Target, a PPC domain-containing protein from Synergistales: MSDKIIYARDDNYLIVRLRDGDDFFETLLSLLKKEDIKSAVLVSSVGMMRDVELGWFSGEEYIKKSFEEPMELLSLTGSVNETEEGKIFLHLHAVLGSSDLTTAGGHLFKATVHQTNELVFLLPTNINLKRLKEGEGLLRLFPERKK

Starting minibinder: GGKGLYDPSPKELEENKKFVRKLLQEIYDKYAKNPSEETFKKFRKAINIMRDELLIILQDAESKKFIEEEVQELLEEYKKLLQ

Predicted starting complex, target first:
């Protein structure tokens, strides 16, 4: 674990500050693994991202577009889920603001943290968020009550 | 980029590969029972979607390379069924 990750956790919250230059997914996934967090809901996000890849699902494929320039992270929503095999799946959609204040949004595939990302996760007490294969190759959310 | 932040152990890498094979093979087996140009199009779409989801789940370079190679191999195997 890089000593770049600044975070605090209690029973129902994880609050994280990611640093400039961090690979967003790699760094966040490493923290989630370290803390043994398999179910979470992203409830707040502020910061900036660069080298972003967004996707739009056509019903048949993801159409992807890359944005190298730094952009404002205007919205980041989604959840942390566990596959049947115990892998962590981060399903996130983002809206990002460009330097000319136009926006682009979609399924987040890749990002580098620019300046800072400040994230708040809600950790459910009695709910597991499972990610199971359903239909034609998509992993779908299946909430499940613990015990 | 950020290779090595949480590189998997050799055992974890083997577990990642088994995970990838399982999910991709399940898609292949579903469509390959009835090989046709129509089912190939459906297979290609489904396996490409799963590839993209797997690339989010597994972030290390070796796993990403394996995902791409396995997808390509299964696409080639399916095409052989259509000859």
């Amino acid at each position: 674990m890089s000593d770049k990750i600044i975070y605090a956790r209690d029973d129902n919250y994880l609050i994280v500050r990611l640093r400039d230059g961090d690979d967003f997914f790699e760094t966040l996934l490493s923290l989630l693994k370290k803390e043994d967090i398999k179910s979470a809901v992203l409830v707040s996000s502020v910061g900036m991202m660069r080298d972003v890849e967004l996707g739009w699902f056509s019903g048949e494929e993801y159409i992807k577009k890359s944005f190298e320039e730094p952009m404002e992270l205007l919205s980041l929503t989604g959840s942390v889920n566990e596959t049947e095999e115990g892998k962590i799946f981060l399903h996130l959609h983002a809206v990002l603001g460009s330097s000319d204040l136009t926006t682009a949004g979609g399924h987040l595939f890749k990002a580098t943290v620019h300046q800072t990302n400040e994230l708040v996760f809600l950790l459910p007490t009695n709910i597991n968020l499972k990610r199971l294969k359903e239909g034609e190759g998509l992993l779908r959310l299946f909430p499940e009550r613990k015990k | 980029g950020g290779k090595g932040l949480y590189d998997p152990s050799p055992k974890e890498l083997e577990e990642n590969k088994k995970f990838v094979r399982k999910l991709l093979q399940e898609i292949y087996d579903k469509y390959a029972k009835n090989p046709s140009e129509e089912t190939f199009k459906k297979f290609r779409k489904a396996i490409n979607i799963m590839r993209d989801e797997l690339l989010i789940i597994l972030q290390d370079a070796e796993s990403k390379k394996f995902i791409e190679e396995e997808v390509q191999e299964l696409l080639e195997e399916y095409k052989k069924l259509l000859q």

All structures were generated by modelling, and the effects on binding were predicted from them rather than measured.

## Variant 1: K22R, A46M, E53L

The interaction made by the K22R, A46M and E53L variant was predicted to lose much of its strength against the parent sequence, here the starting design. In the parent, binder Lys22 formed a salt bridge with target Glu85, and binder Ala46 rested against target Glu136. Binder Glu53, in helix 2, lay against target Leu138 and Leu139 and hydrogen-bonded to the Leu139 backbone. A leucine side chain cannot make that bond, but the variant could not be placed reliably on the target, and no single change could be blamed. All three were discarded.

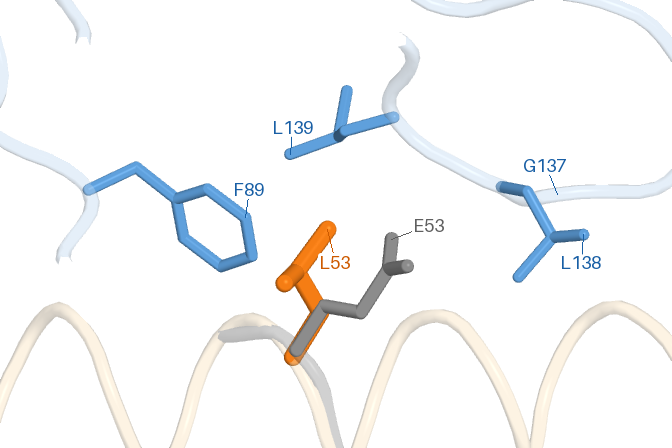
E53L overlaid on the parent's pose near target Phe89, Gly137, Leu138 and Leu139, with the old side chain gray, the new one orange and target residues blue. Throughout, dashed lines are the polar contacts of just the one model drawn; some don't hold up in repeat predictions, and the text doesn't count them.

## Variant 2: K22M, I27K, A46V

Against the parent sequence, K22M, I27K and A46V likely tied on predicted binding. Binder Met22 gave up the salt bridge to target Glu85, while binder Lys27 and Val46 only grazed target Glu136. A bridge between binder Glu26 and target Lys133 also disappeared, suggesting that neither ion pair was essential. The parent was retained.

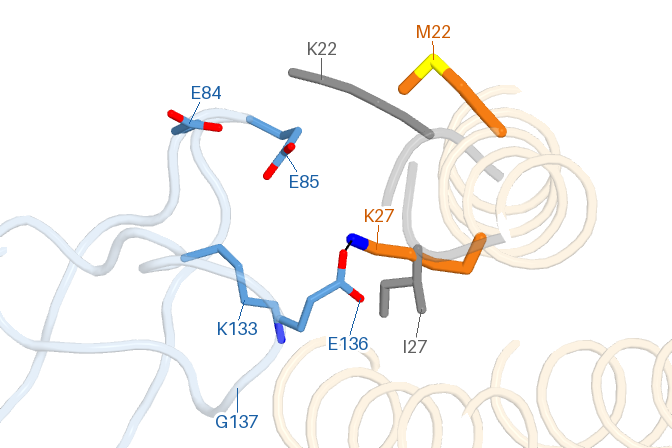
K22M and I27K with target Glu84, Glu85, Lys133, Glu136 and Gly137.

## Variant 3: K22N, Y31W, I56F

Following K22N, Y31W and I56F, the binder was expected to hold the target less tightly than the parent sequence did. The changes removed the lysine paired with target Glu85, enlarged a residue that skimmed target Glu136, and replaced the isoleucine seated against target Phe89, His107 and Phe109. No dependable bound arrangement emerged to explain the loss, and none of them was kept.

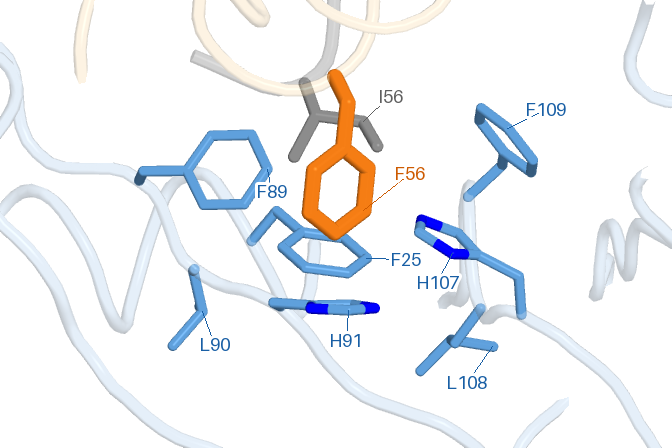
I56F among target residues including Phe25, Phe89, His91, His107 and Phe109.

## Variant 4: L5K, F19M, I49N

The predicted effect of L5K, F19M and I49N was an increase in binding over the parent sequence. In the binder's N-terminal loop, Leu5 had leaned on target Glu26 and Thr27, whereas Lys5 hydrogen-bonded to the backbone of target Asp3. Binder Met19 preserved the contacts with target Glu85 and Lys87. In helix 2, Asn49 left target Phe57 and Glu60 and hydrogen-bonded to the backbone of target Glu136. The new polar bonds may have helped, although their contributions were not separated. All three changes were carried forward.

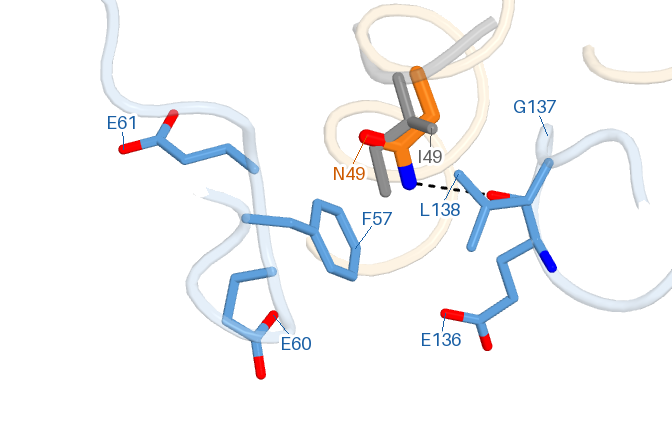
I49N with target Phe57, Glu60, Glu61, Glu136, Gly137 and Leu138.

## Variant 5: D7G

The modelled interaction of the D7G variant gained strength over the parent sequence. Binder Asp7 had held its negative charge close to target Glu26, so removing the side chain probably relieved repulsion, and glycine may also have freed the loop. The binder shifted, and its Tyr6 gained a hydrogen bond to the backbone of target Asp3 and a contact with target Ile5. D7G joined the parent.

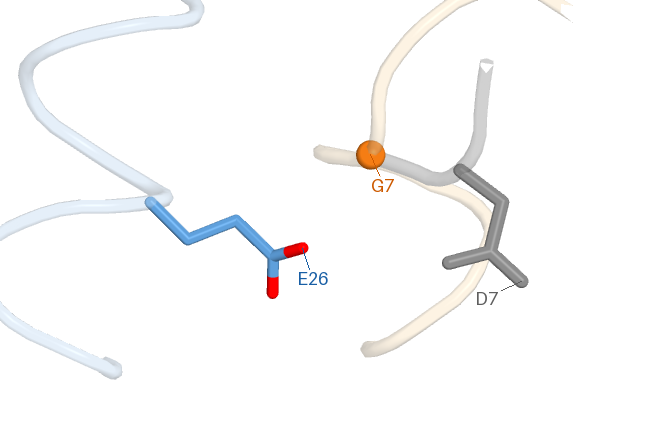
D7G beside target Glu26.

## Variant 6: R51D, E53D, L58Y

Compared with the parent sequence, R51D, E53D and L58Y likely lost on predicted binding. Binder Asp51 removed a positive charge near target Lys64 but found no stable partner. Binder Asp53 kept the salt bridge that Glu53 by now made with target Lys133, and binder Tyr58 lay against target Lys87 as leucine had. These contacts did not explain the loss, and the changes were dropped.

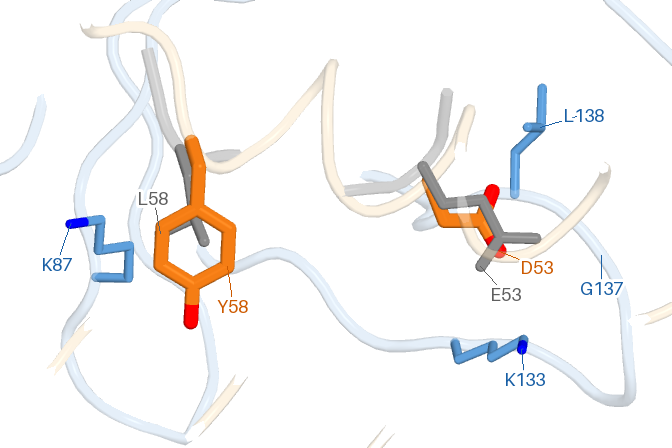
E53D and L58Y with target Lys87, Lys133, Gly137 and Leu138.

## Variant 7: I56W

After I56W, the binder was predicted to bind more tightly than the parent sequence. Binder Ile56, in helix 2, had touched target Tyr62, Phe89, His107 and Phe109. Tryptophan gave up Phe109 but kept the others, extended to target His91, Leu138 and Leu139, and hydrogen-bonded to Tyr62. Its indole probably suited this aromatic and aliphatic pocket by supplying both a broad nonpolar face and a hydrogen-bond donor. Binder Arg51 and Glu68 also gained salt bridges with target Glu61 and Lys64, respectively. I56W was adopted.

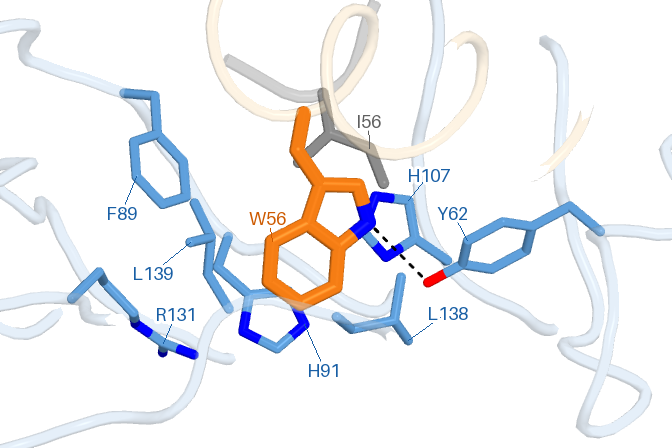
I56W with target Tyr62, Phe89, His91, His107, Arg131, Leu138 and Leu139.

## Variant 8: N49I

For N49I, the computed result was a large decrease in binding relative to the parent sequence. Binder Asn49 had only brushed target Lys133 and Gly137, whereas isoleucine settled against target Phe57, Gly137 and Leu138. The binder moved, losing the bond from its Trp56 to target Tyr62, the bridge from its Arg51 to target Glu61, and the contact of its Leu55 with target Phe109. In this background, closer local packing apparently came at the expense of the rest of helix 2. Asn49 stayed.

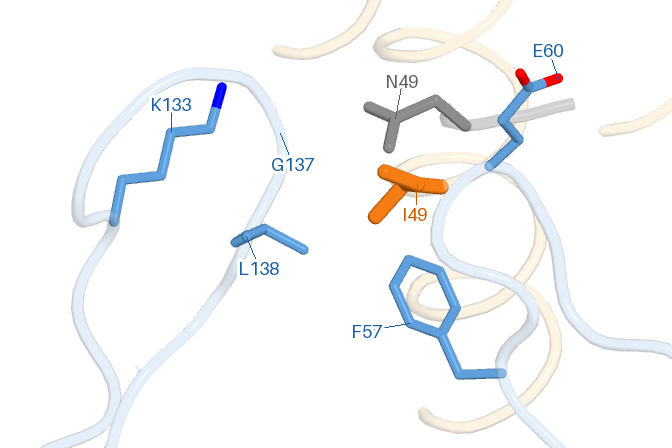
N49I with target Phe57, Glu60, Lys133, Gly137 and Leu138.

## Variant 9: E53F

The interaction made by the E53F variant was predicted to be far weaker than that of the parent sequence. Binder Glu53 had lain along target Lys133 and paired with its charge. The variant's position on the target was uncertain, but a bulky, uncharged ring could not have preserved that salt bridge, a plausible cause of the loss. Glu53 was retained.

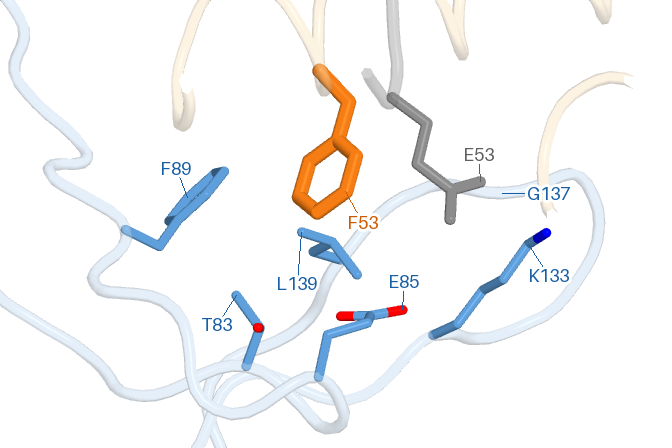
E53F with target Thr83, Glu85, Phe89, Lys133, Gly137 and Leu139.

## Variant 10: E62D

E62D likely drew level with the parent sequence on predicted binding. Binder Glu62, in helix 3, had made only glancing contact with target Glu26, and the shorter aspartate had no consistent partner. Trimming a peripheral side chain while conserving its charge seemed to matter little, and the change was not kept.

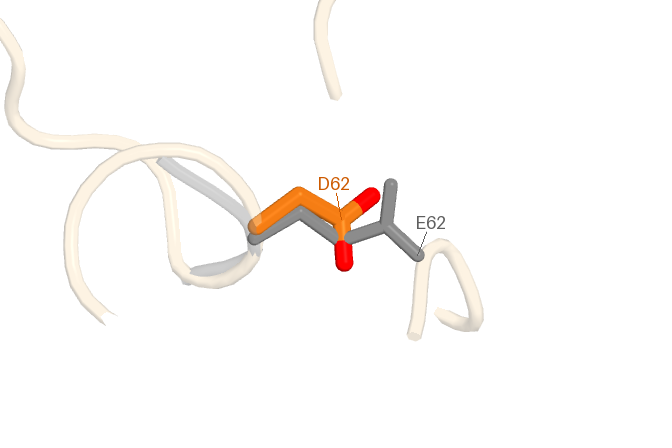
E62D, with no target residue near enough to be drawn.

## Variant 11: Y6L, K45H, D60R

With Y6L, K45H and D60R, the binder was expected to bind much less tightly than the parent sequence. Binder Tyr6 had bonded to the backbone of target Asp3 and nestled among target Ile5, Glu26, Thr27 and Ser30. Binder Lys45 had paired with target Glu60, and binder Asp60 had sat beside target Glu26. Three contact sites were thus altered at once, and no reliable complex was obtained to tell their effects apart. The parent stood.

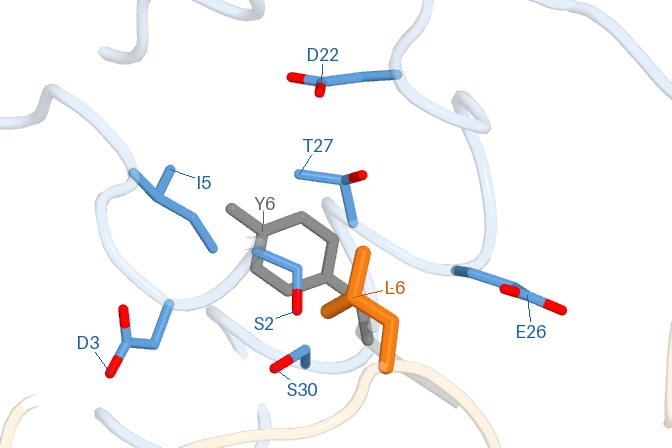
Y6L among target residues including Asp3, Ile5, Glu26, Thr27 and Ser30.

## Variant 12: L23F, N49I, M50Q

The computed effect of L23F, N49I and M50Q was a rise in binding over the parent sequence. Binder Phe23, in helix 1, reached target Glu85, where leucine had made no lasting contact. Binder Gln50 lightly touched target Lys133, and binder Ile49 only skimmed the target loops around Glu60 and Gly137. Binder Met19 and Ile57 gained contacts with target Lys87, and Ile57 also met target Leu139.

Because N49I alone had been strongly unfavorable, one or both accompanying changes probably compensated for it or altered how the isoleucine sat. All three were carried forward.

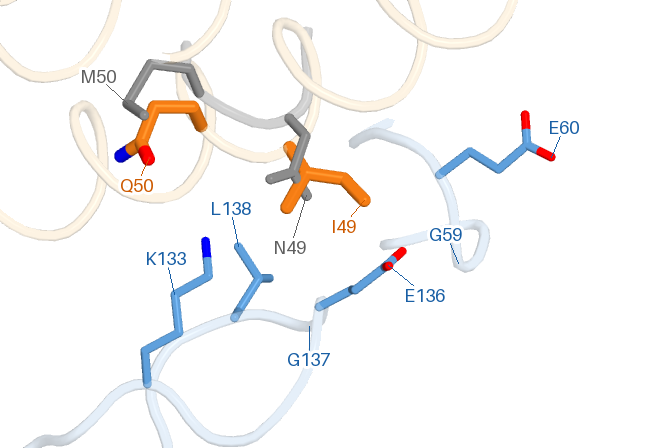
N49I and M50Q with target Gly59, Glu60, Lys133, Glu136, Gly137 and Leu138.

## Variant 13: G4K, Y6S, A61N

The modelled interaction of the G4K, Y6S and A61N variant lost a great deal of strength against the parent sequence. Binder Ser6 kept only a faint touch on target Glu26 in place of tyrosine's broad footprint. Binder Asn61 lacked the hydrogen bond that the Ala61 backbone had made to the same glutamate, and position 4 remained unengaged. The binder shifted, and its Arg51 and Glu53 lost their salt bridges. Loss of anchoring around target Glu26 may therefore have unsettled helix 2 as well. The changes were discarded.

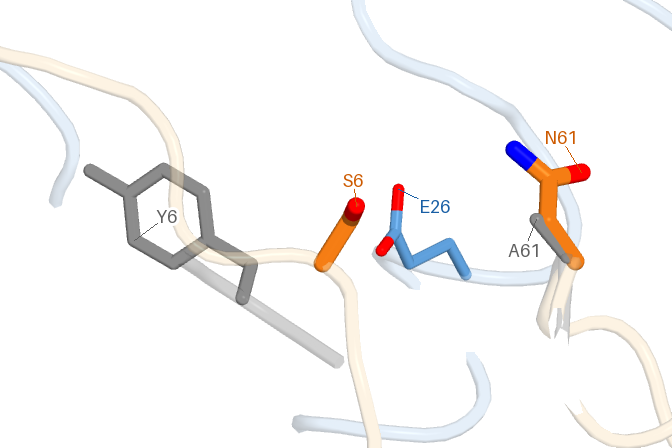
Y6S and A61N near target Glu26, with the parent binder overlaid on the new pose.

## Variant 14: K45V, I49H, W56F

Against the parent sequence, K45V, I49H and W56F likely lost heavily on predicted binding. Binder Val45 could not maintain the salt bridge to target Glu60, although binder His49 gained a bond to that residue's backbone. Binder Phe56 retained most of the pocket contacts but, being smaller than tryptophan and lacking its ring NH, no longer engaged target Tyr62. Either missing polar interaction could have contributed. The parent was unchanged.

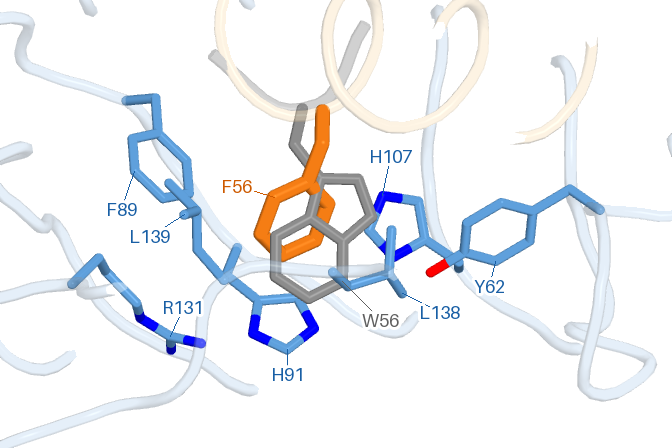
W56F with target Tyr62, Phe89, His91, His107, Arg131, Leu138 and Leu139.

## Variant 15: K5L, Y6L, D52Y

Following K5L, Y6L and D52Y, the binder was predicted to grip the target less tightly than the parent sequence did. Binder Leu5 exchanged a contact with target Ser2 for a bond from its own backbone to target Ser30, and binder Leu6 kept only Thr27 of tyrosine's target partners. Binder Tyr52 lay against target Glu61 and Tyr62 but lacked aspartate's hydrogen bond to the Tyr62 backbone. The new contacts apparently did not make up for those lost, and the variant was set aside.

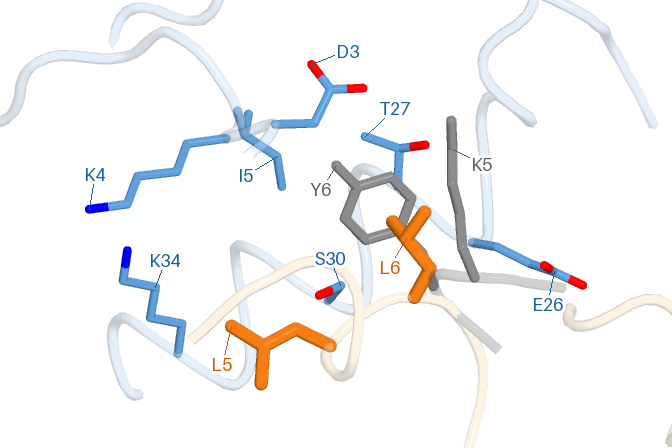
Y6L and K5L among target residues including Asp3, Ile5, Glu26, Thr27 and Ser30.

## Variant 16: W56I

For W56I, the prediction was a decrease in binding from the parent sequence. Binder Ile56 regained target Phe109 but lost target His91, Leu138 and Leu139 and the hydrogen bond to target Tyr62. Its neighbor Ile57 also withdrew from target Lys87 and Leu139. This reversal supported, in a second background, the inference that the pocket favored tryptophan's size and donor group. Trp56 stayed.

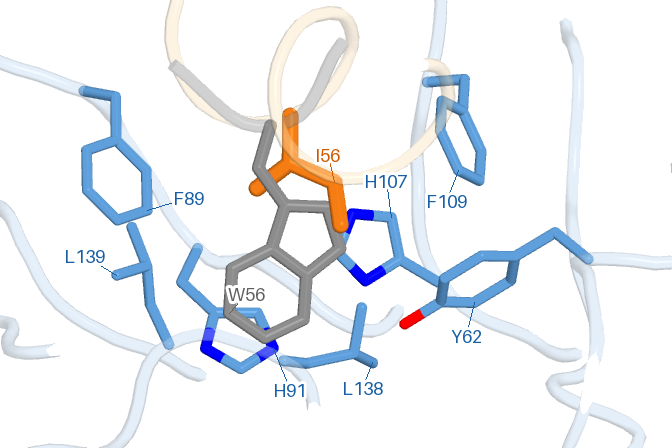
W56I with target Tyr62, Phe89, His91, His107, Phe109, Leu138 and Leu139.

## Variant 17: E12K

The interaction made by the E12K variant was computed to be much weaker than that of the parent sequence. Binder Glu12, in helix 1, had formed a salt bridge with target Lys33. Reversing the charge probably turned attraction into repulsion, though the variant's placement was too uncertain to confirm this. Glu12 was kept.

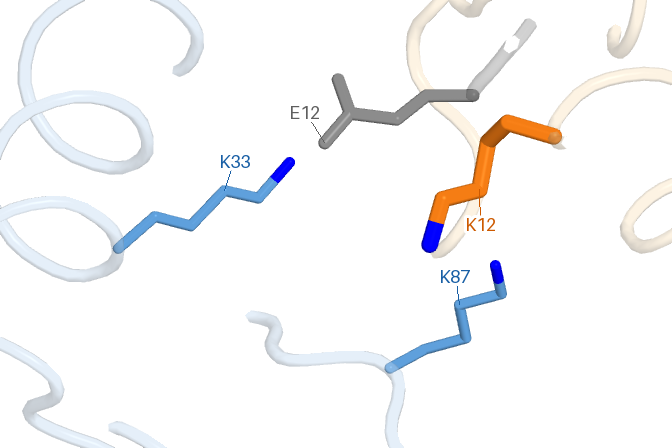
E12K with target Lys33 and Lys87.

## Variant 18: D60K

Relative to the parent sequence, D60K likely lost by a wide margin on predicted binding. Binder Asp60, in the loop before helix 3, had rested against the like-charged target Glu26, so lysine might have seemed a natural partner. The variant, however, had no well-defined bound position, as had also happened with the combination containing D60R. The contacts did not explain this result, and Asp60 remained.

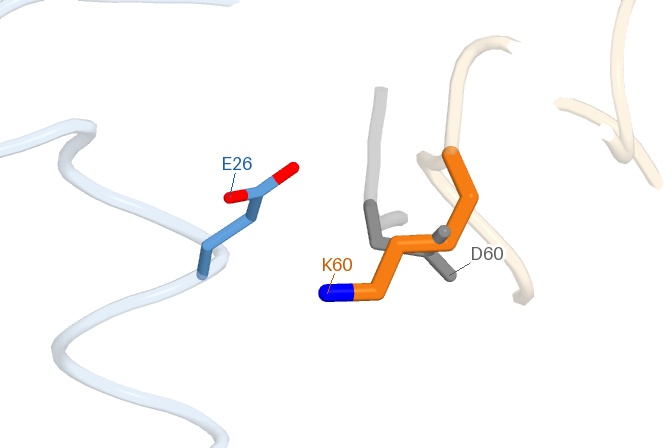
D60K beside target Glu26.

## Variant 19: G4R

After G4R, the binder was expected to bind about as tightly as the parent sequence. Binder Gly4 had no regular target partner, whereas arginine reached target Asp3. Meanwhile, binder Ile57 lost its contacts with target Lys87 and Leu139, possibly offsetting any benefit. The change was not adopted.

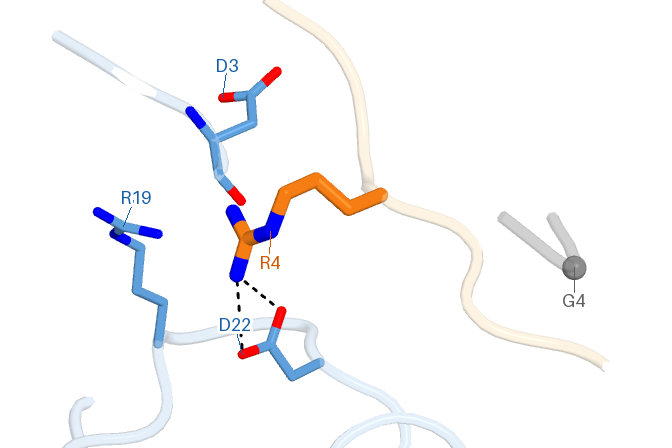
G4R near target Asp3, Arg19 and Asp22, with the parent binder overlaid on the new pose.

## Final design and target preferences

The best design overall was variant 12: GGKGKYGPSPKELEENKKMVRKFLQEIYDKYAKNPSEETFKKFRKAINIQRDELLWILQDAESKKFIEEEVQELLEEYKKLLQ

It carried L5K, D7G, F19M, L23F, M50Q and I56W, with position 49 restored to isoleucine. Its predicted binding was far better than that of the starting design, and its interface was modelled with confidence.

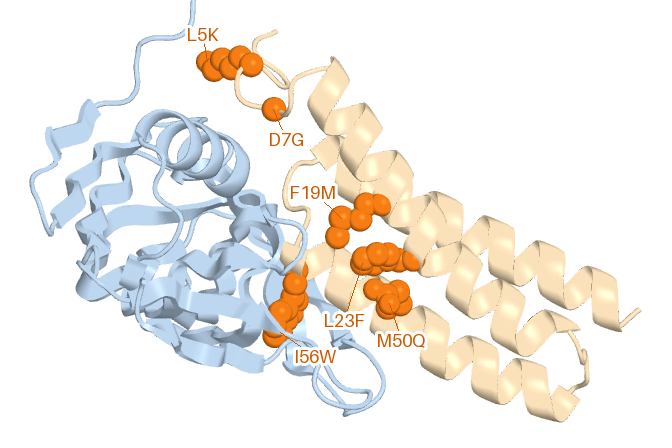
The final complex, with the target pale blue, the binder pale orange and the side chains that differ from the start as orange spheres.

The predictions favored an interface built on binder helix 2, with tryptophan at position 56 filling the pocket of target Tyr62, Phe89, His91, His107, Leu138 and Leu139. The binder's nonpolar Leu55 and Ile57 flanked it, and its Gln59 bonded to the backbone of target Leu90. Charged side chains surrounded this core: binder Lys45, Arg51, Glu53 and Glu68 paired with target Glu60, Glu61, Lys133 and Lys64, respectively, while binder Asp52 bonded to the target Tyr62 backbone. Of these charged residues, only Glu53 was tested alone.

Toward the binder's N terminus, the predictions favored glycine over aspartate at position 7, near target Glu26, and glutamate over lysine at 12, facing target Lys33. They also appeared to favor a large, hydrogen-bonding aromatic residue at 6, although Tyr6 was replaced only alongside other changes. Binder Met19 and Phe23 covered the target loop bearing Glu85 and Lys87, and positions 4 and 62 tolerated the single changes tried.

The predictions argued against smaller side chains at binder positions 56 and 6, hydrophobic ones at 53, and positive charges at 12 or 60. Isoleucine at 49 depended on its surroundings: replacing asparagine with it was disfavored as a lone change, but favored together with Phe23 and Gln50.